# Variants of a nanobody against a Xanthobacter DUF6968 protein

The target is a DUF6968 domain-containing protein from Xanthobacter.

Target sequence: MVILTHTLFIRGESGDTPVEIRLYQPEHLVEDIGESWGCRFEIDWPDETKSMVIHGVDALQALILSMMCVGVHLYVSEYHDDGVLYAPGREGGYGFPVTPNLRDLLVGRDKELF

Starting nanobody, numbered sequentially along its chain: QLQLVESGGGLVQAGGSMRLSCAASGSVEFYWMGWHRQAPGKQRELVAAILGGGTAYDDSVKGRFTISRDNTKNTVYLQMNSLKVEDTAVYYCARWWSSGGKLYRYWGQGTQVTVSS

This is the structural model for those sequences.
Amino acid sequence: MVILTHTLFIRGESGDTPVEIRLYQPEHLVEDIGESWGCRFEIDWPDETKSMVIHGVDALQALILSMMCVGVHLYVSEYHDDGVLYAPGREGGYGFPVTPNLRDLLVGRDKELF
Amino acid sequence: QLQLVESGGGLVQAGGSMRLSCAASGSVEFYWMGWHRQAPGKQRELVAAILGGGTAYDDSVKGRFTISRDNTKNTVYLQMNSLKVEDTAVYYCARWWSSGGKLYRYWGQGTQVTVSS
Repeated sequence: MVILTHTLFIRGESGDTPVEIRLYQPEHLVEDIGESWGCRFEIDWPDETKSMVIHGVDALQALILSMMCVGVHLYVSEYHDDGVLYAPGREGGYGFPVTPNLRDLLVGRDKELF
Repeated sequence: QLQLVESGGGLVQAGGSMRLSCAASGSVEFYWMGWHRQAPGKQRELVAAILGGGTAYDDSVKGRFTISRDNTKNTVYLQMNSLKVEDTAVYYCARWWSSGGKLYRYWGQGTQVTVSS
């Protein structure tokens, strides 16, 4: 179940391309290796959808880490490096945190919020 | 300079299991540590990572692969179960960190995993 949809854009010569981000409801997982909580995210890049499941000890940790992992994928992307990824109405930043060890990557309003 | 040395690769039959190790010359506890793989003719892709107190898995390996670490040995592991021919690739250990607004990516040399039918 999708609990959040957030859309960023990639600037292009022929117009901007939307990048939809989806976060899913955390779910209790029982797998061969044991129990955990899983939180899925998806990022619709132009040439692929990146889909990952983040495992945490409880629903809250899984959700928080999922948002941080989204942030990491945005900030390490070639589109961020090229300066063409943006959120409408912002002068930098995407609205997602990153893991603490990568906090130096944050720009714009993300530095103030996270 | 940080050194990452992968080991544990080799030949395995489909359905089998294998454990990869990544020995680091420095701490692994506070870093974004991950396993990537590169199949012939394909780009290197992230398959699993450790981040904070949790782990992340690409959908192609979810439920089959498990990443873990031993902070006392500065070692990261990838347990691979129910292996498929499609898992054939060179597997790389990576560490990511940032300083001064820059991302630093460090890679090991890689270890070959070959899954035969």

Nothing here rests on measurement, as every structure and outcome is a computed prediction.

## Round 1: G54F and T55L

G54F and T55L, both in CDR2, leave predicted affinity about level, and the starting design remains the incumbent. The binder's Phe54 lies against target Leu65 and Thr99, where glycine offered little contact, and Leu55 keeps the backbone hydrogen bond to target His55. Binder Trp32 and Leu51 gain contacts while Trp96 loses its own, so gains and losses may cancel.

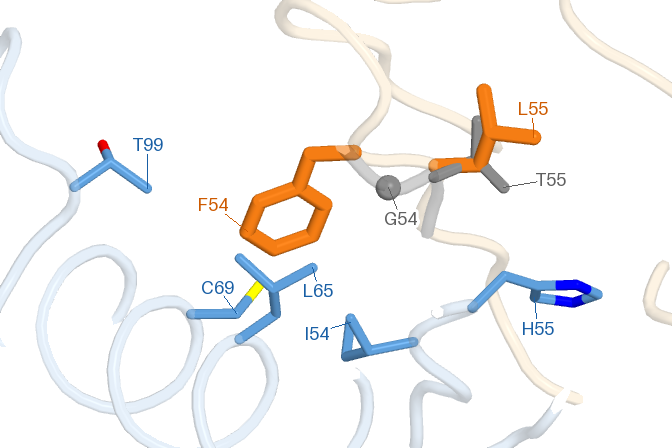
G54F and T55L, with old side chains in gray, new ones in orange, and target residues including His55, Leu65 and Thr99 in blue. Here and below, any dashes link polar atoms that lie close in one sampled model; a bond that most other predictions lack is treated as absent in the text.

## Round 2: A56W and S98M

With A56W in CDR2 and S98M in CDR3, predicted affinity falls sharply. The variant cannot be placed reliably on the target. The incumbent's Ala56 brushes the target strand from Met52 to Ile54, while its Ser98 hydrogen-bonds to the backbone of target Asn101 and Leu102. Either tryptophan's bulk or the missing hydroxyl could be responsible.

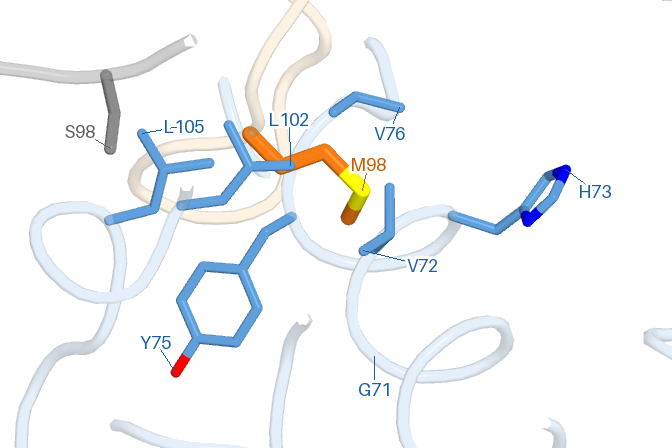
S98M laid onto the incumbent's pose, near target Val72, Val76, Leu102 and Leu105.

## Round 3: A56V and L103Y

Predicted affinity is far lower with A56V and L103Y, and no dependable complex emerges. The incumbent's Leu103, in CDR3, rests on a nonpolar patch formed by target Val76 and Leu105. A larger, more polar tyrosine may fit poorly there, although the branched valine could also crowd the target strand.

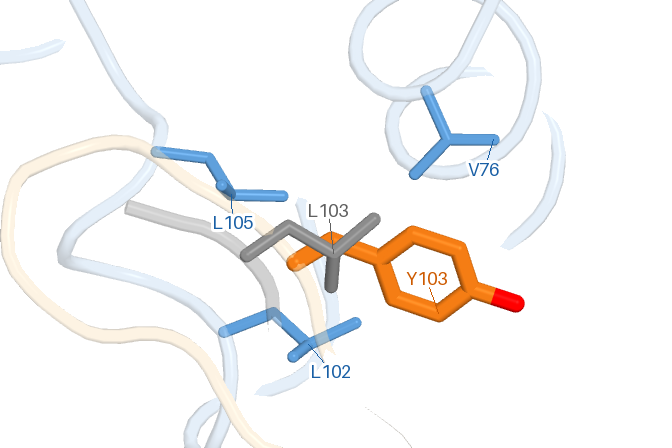
L103Y beside target Val76, Leu102 and Leu105.

## Round 4: D58N and G101E

D58N and G101E together bring a steep fall in predicted affinity, leaving the binding mode uncertain. Asparagine lacks the charge that lets binder Asp58 form a salt bridge with target Lys50. In CDR3, glutamate replaces a flexible glycine near target Asp104, where like charges might repel.

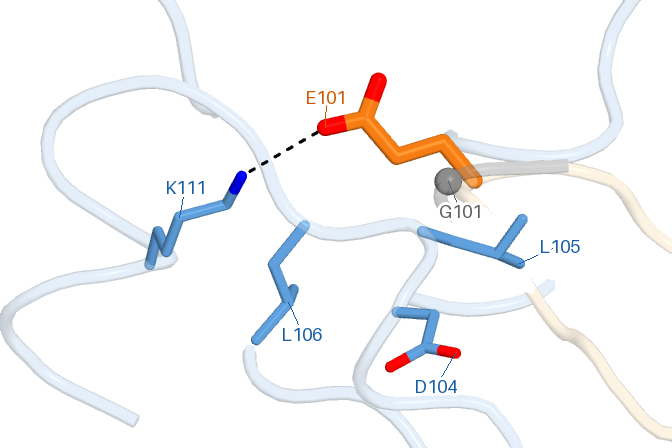
G101E with target Asp104, Leu105, Leu106 and Lys111.

## Round 5: L51K and Y57F

Pairing L51K with Y57F in CDR2 makes predicted affinity much lower. The new contacts cannot be trusted, but the incumbent's Leu51 sits against target Leu65 and Thr99, where burying a charge is probably costly. Phenylalanine could in principle keep binder Tyr57's backbone bond to target Val53 and its contact with His55, though neither change is tested alone.

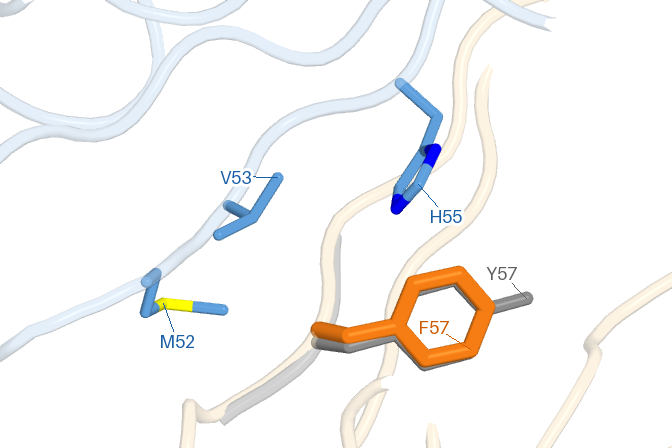
Y57F alongside target Met52, Val53 and His55.

## Round 6: W97F and L103K

Predicted affinity falls heavily when CDR3 takes W97F and L103K, and no convincing arrangement is found. The incumbent's Trp97 only grazes the target, whereas its Leu103 covers target Val76 and Leu105. A charge on that hydrophobic patch is a plausible cause.

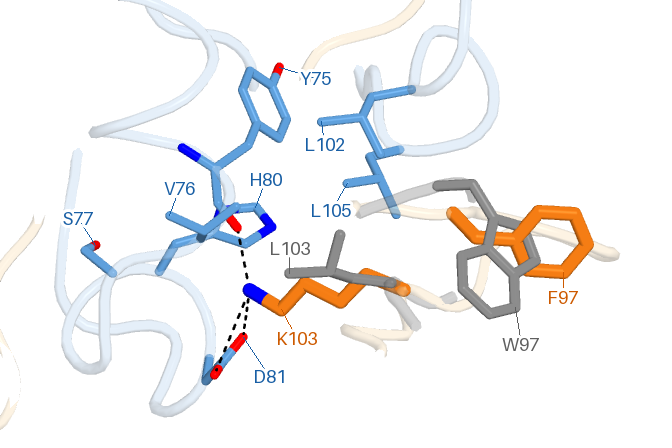
W97F and L103K among target residues including Val76, Leu102 and Leu105.

## Round 7: A56L and K102G

The variant carrying A56L and K102G has far lower predicted affinity and no reliable placement. Both original residues make only glancing contact, Ala56 with the target strand and Lys102 with target Leu105, so lost contacts explain little. Leucine may crowd the strand, or glycine may loosen CDR3.

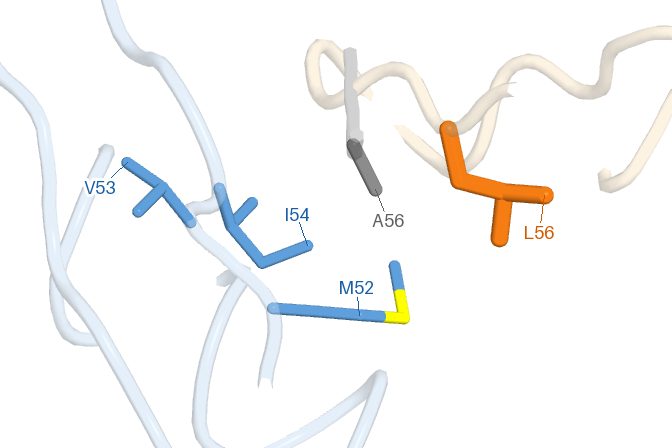
A56L next to target Met52, Val53 and Ile54.

## Round 8: S98V

With S98V alone, predicted affinity falls sharply and the complex becomes uncertain. The incumbent's Ser98 nestles against target Leu102 and Leu105 while hydrogen-bonding to the neighbouring target backbone. Valine adds a branch and has no hydroxyl, suggesting that this site needs a small hydrogen-bonding side chain, which also fits round 2.

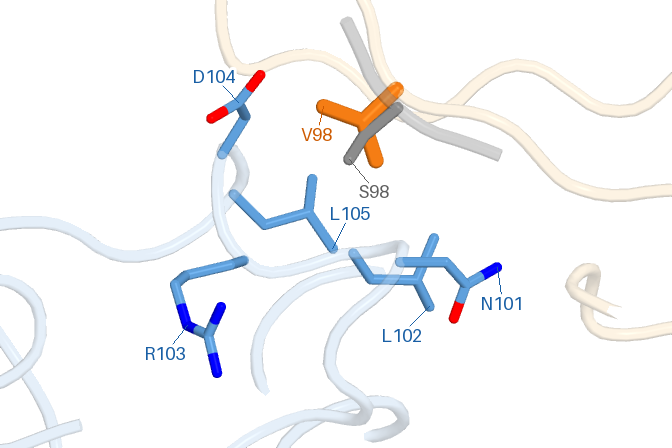
S98V and the target segment from Asn101 to Leu105.

## Round 9: D58E and S99N

Predicted affinity is lower with D58E and S99N. The binder's Glu58 retains the salt bridge to target Lys50, and its Asn99, like the serine before it, only skims target Asp104. These unchanged contacts do not explain the decline.

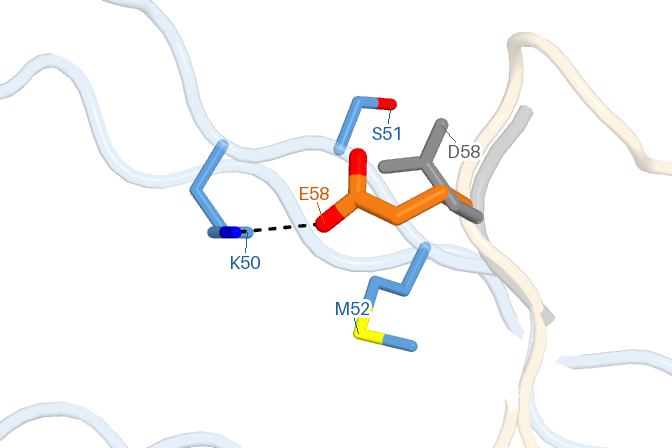
D58E with target Lys50, Ser51 and Met52.

## Round 10: G101A and L103G

Combining G101A and L103G produces a large fall in predicted affinity, with no credible binding geometry. Glycine at binder position 103 leaves no side chain to cover target Val76 and Leu105. Alanine at binder position 101 may also restrict the shape of CDR3.

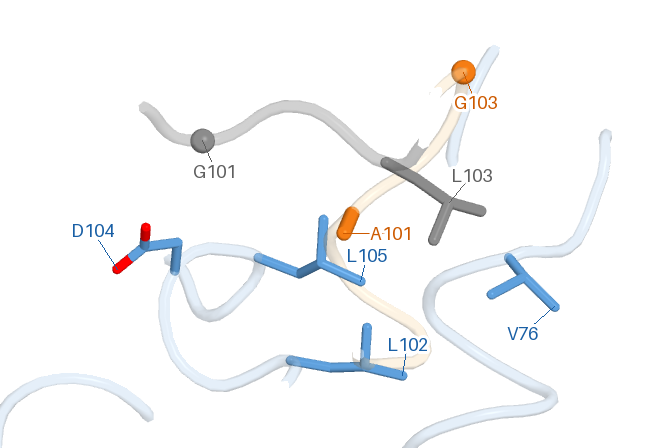
G101A and L103G laid onto the incumbent's pose, with target Val76, Leu102, Asp104 and Leu105.

## Round 11: W32F

With W32F in CDR1, predicted affinity rises sharply, and this variant becomes the incumbent. The binder's Trp32 made only marginal contact with target Val72, Thr99 and Asn101, whereas Phe32 settles against Cys69 and Val72 on a target helix. The smaller, wholly nonpolar ring appears to fit this hydrophobic surface more closely.

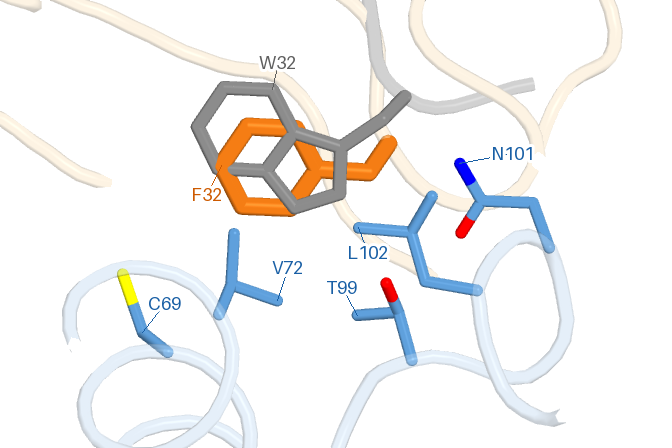
W32F near target Cys69, Val72, Thr99 and Asn101.

## Round 12: G54Y and S99T

Adding G54Y and S99T to the new incumbent leaves predicted affinity far lower. Both positions previously had little contact; now Tyr54 hydrogen-bonds to target Gln61 and meets Leu65, while the binder's Thr99 bonds through its backbone to target Asp104. However, binder Leu51 loses target Leu65, and Ser98 loses its bonds to the backbone of target Leu102 and Asp104. Disturbing that serine may outweigh all the added contacts.

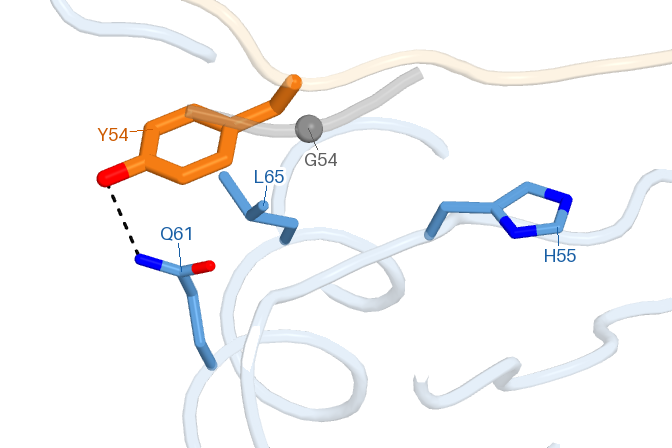
G54Y with target His55, Gln61 and Leu65.

## Round 13: A56L and S98V

Predicted affinity falls steeply with A56L and S98V, and the nanobody's position is unresolved. Valine removes the hydroxyl with which the incumbent's Ser98 reaches the backbone of target Asn101, Leu102 and Asp104. Round 8 suggests that this change could suffice, though the leucine may contribute.

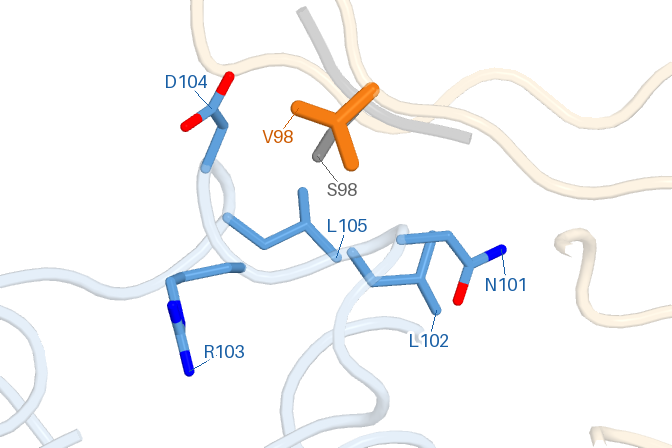
S98V beside target Asn101, Leu102, Asp104 and Leu105.

## Round 14: F30N and W97E

F30N in CDR1 and W97E in CDR3 give higher predicted affinity, and both join W32F in the incumbent. The binder's Asn30 brushes target Asn101, where Phe30 had no consistent contact, and Glu97 stays as peripheral as the tryptophan was. Binder Leu51 loses target Leu65, and Ser98 loses a backbone-to-backbone bond with target Asn101. The contacts do not account for the rise; polar residues may simply suit these edge positions.

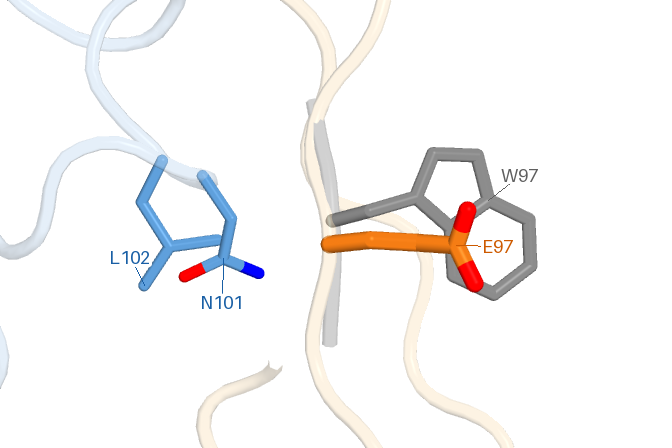
W97E near target Asn101 and Leu102.

## Round 15: N30F and A56L

When the reversal N30F accompanies A56L, predicted affinity is much lower. Binder position 30 remains in faint contact with target Asn101. Leu56 engages target Phe41, Met52, Ile54 and Cys69 more fully than alanine did, but the binder's framework residue Leu46 loses a backbone hydrogen bond to target Lys50. The added bulk may shift the nanobody along the strand.

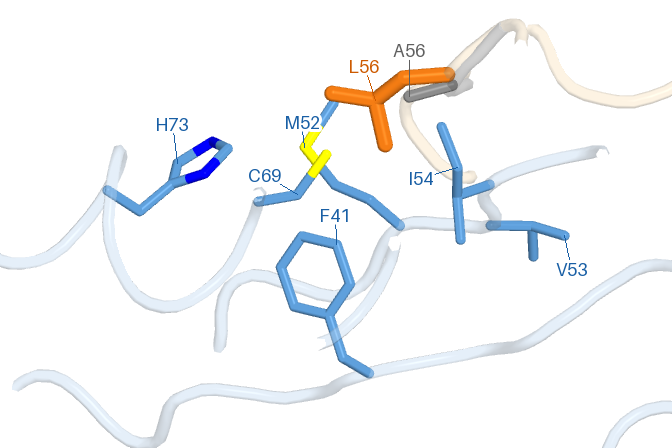
A56L among target Phe41, Met52, Ile54 and Cys69.

## Round 16: L51F and W96L

Predicted affinity rises with L51F and W96L, and both are carried forward. The binder's Phe51 adds target Leu65 to the leucine's contacts with Cys69 and Thr99. Binder Leu96 gives up tryptophan's contacts with target Val72 and Val76 for Leu102, keeping its backbone bond to Asn101, while binder Phe32 regains target Cys69. Redistributing bulk may improve the fit against the helix, but neither change can be credited separately.

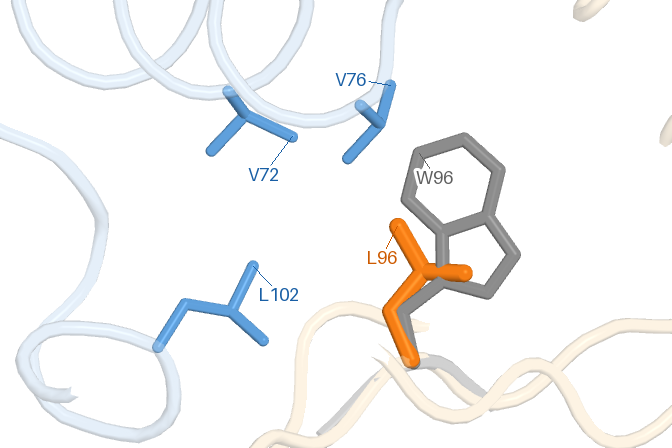
W96L with target Val72, Val76 and Leu102.

## Round 17: A56L

On its own, A56L yields lower predicted affinity. Leucine again replaces alanine's light touch with packing against target Phe41, Met52, Ile54 and Cys69, and binder Lys62 gains a salt bridge to target Glu31. Yet binder Phe32 parts from target Cys69. Crowding that unsettles nearby contacts would fit every larger residue tried at position 56.

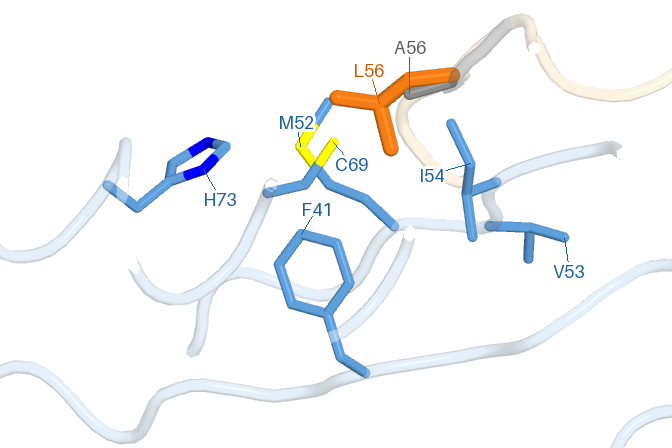
A56L beside target Phe41, Met52, Ile54, Cys69 and His73.

## Round 18: R105K

Predicted affinity is essentially unchanged by R105K in CDR3, so the incumbent stands. The binder's Arg105 hydrogen-bonds to the backbone of target Val76, which the shorter lysine scarcely reaches. That bond seems to contribute little.

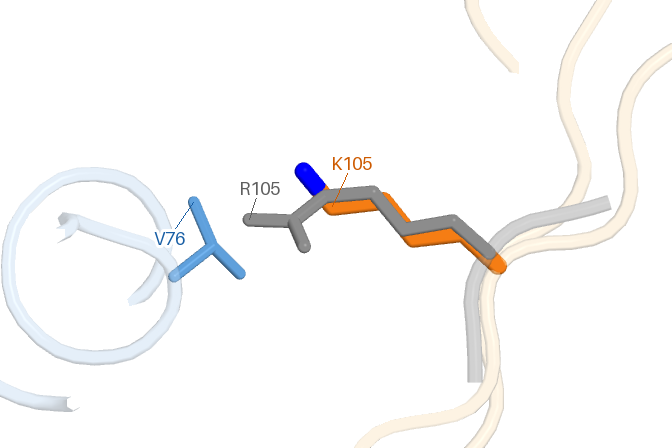
R105K next to target Val76.

## The resulting design and what the target favors

The best design carries F30N, W32F, L51F, W96L and W97E, and its predicted affinity is far higher than that of the starting nanobody.

Its sequence: QLQLVESGGGLVQAGGSMRLSCAASGSVENYFMGWHRQAPGKQRELVAAIFGGGTAYDDSVKGRFTISRDNTKNTVYLQMNSLKVEDTAVYYCARLESSGGKLYRYWGQGTQVTVSS

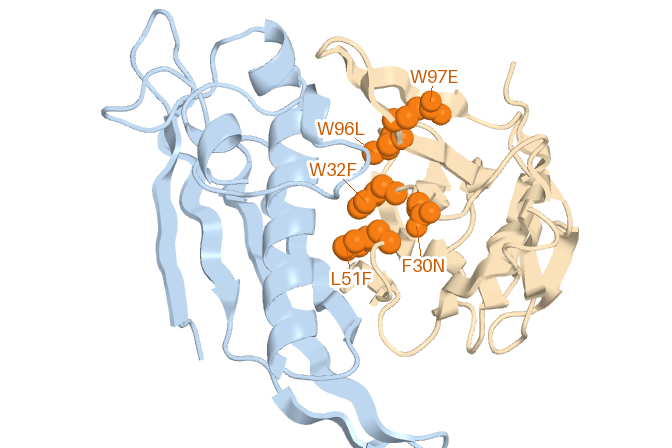
The whole complex, with the target in pale blue, the binder in pale orange and side chains that differ from the start as orange spheres.

The predictions favor a binder that pairs with the target's strand. Binder Thr55, Tyr57 and Asp59 form backbone hydrogen bonds with target His55, Val53 and Ser51, while binder Asp58 and Asp59 supply negative charges for target Lys50 and Arg40. Within this stretch, position 56 is best left as alanine, even though leucine makes more contacts.

Against the target's helices, the predictions favor well-fitted nonpolar side chains. Phenylalanine at binder position 32 has the clearest support. Phe51 and Leu96 are favored as a pair, and every variant replacing binder Leu103 fares much worse, though each carries a second change. At the margin, polar Asn30 and Glu97 are together preferred to aromatic residues.

Along the target segment from Asn101 to Leu105, the modelled grip appears to depend on the small, hydroxyl-bearing Ser98 of CDR3, supported by backbone bonds from binder Leu96 and Gly100. The predictions argue most directly against a nonpolar replacement at binder position 98 or added bulk at 56, and more tentatively against charge at 51 or 103.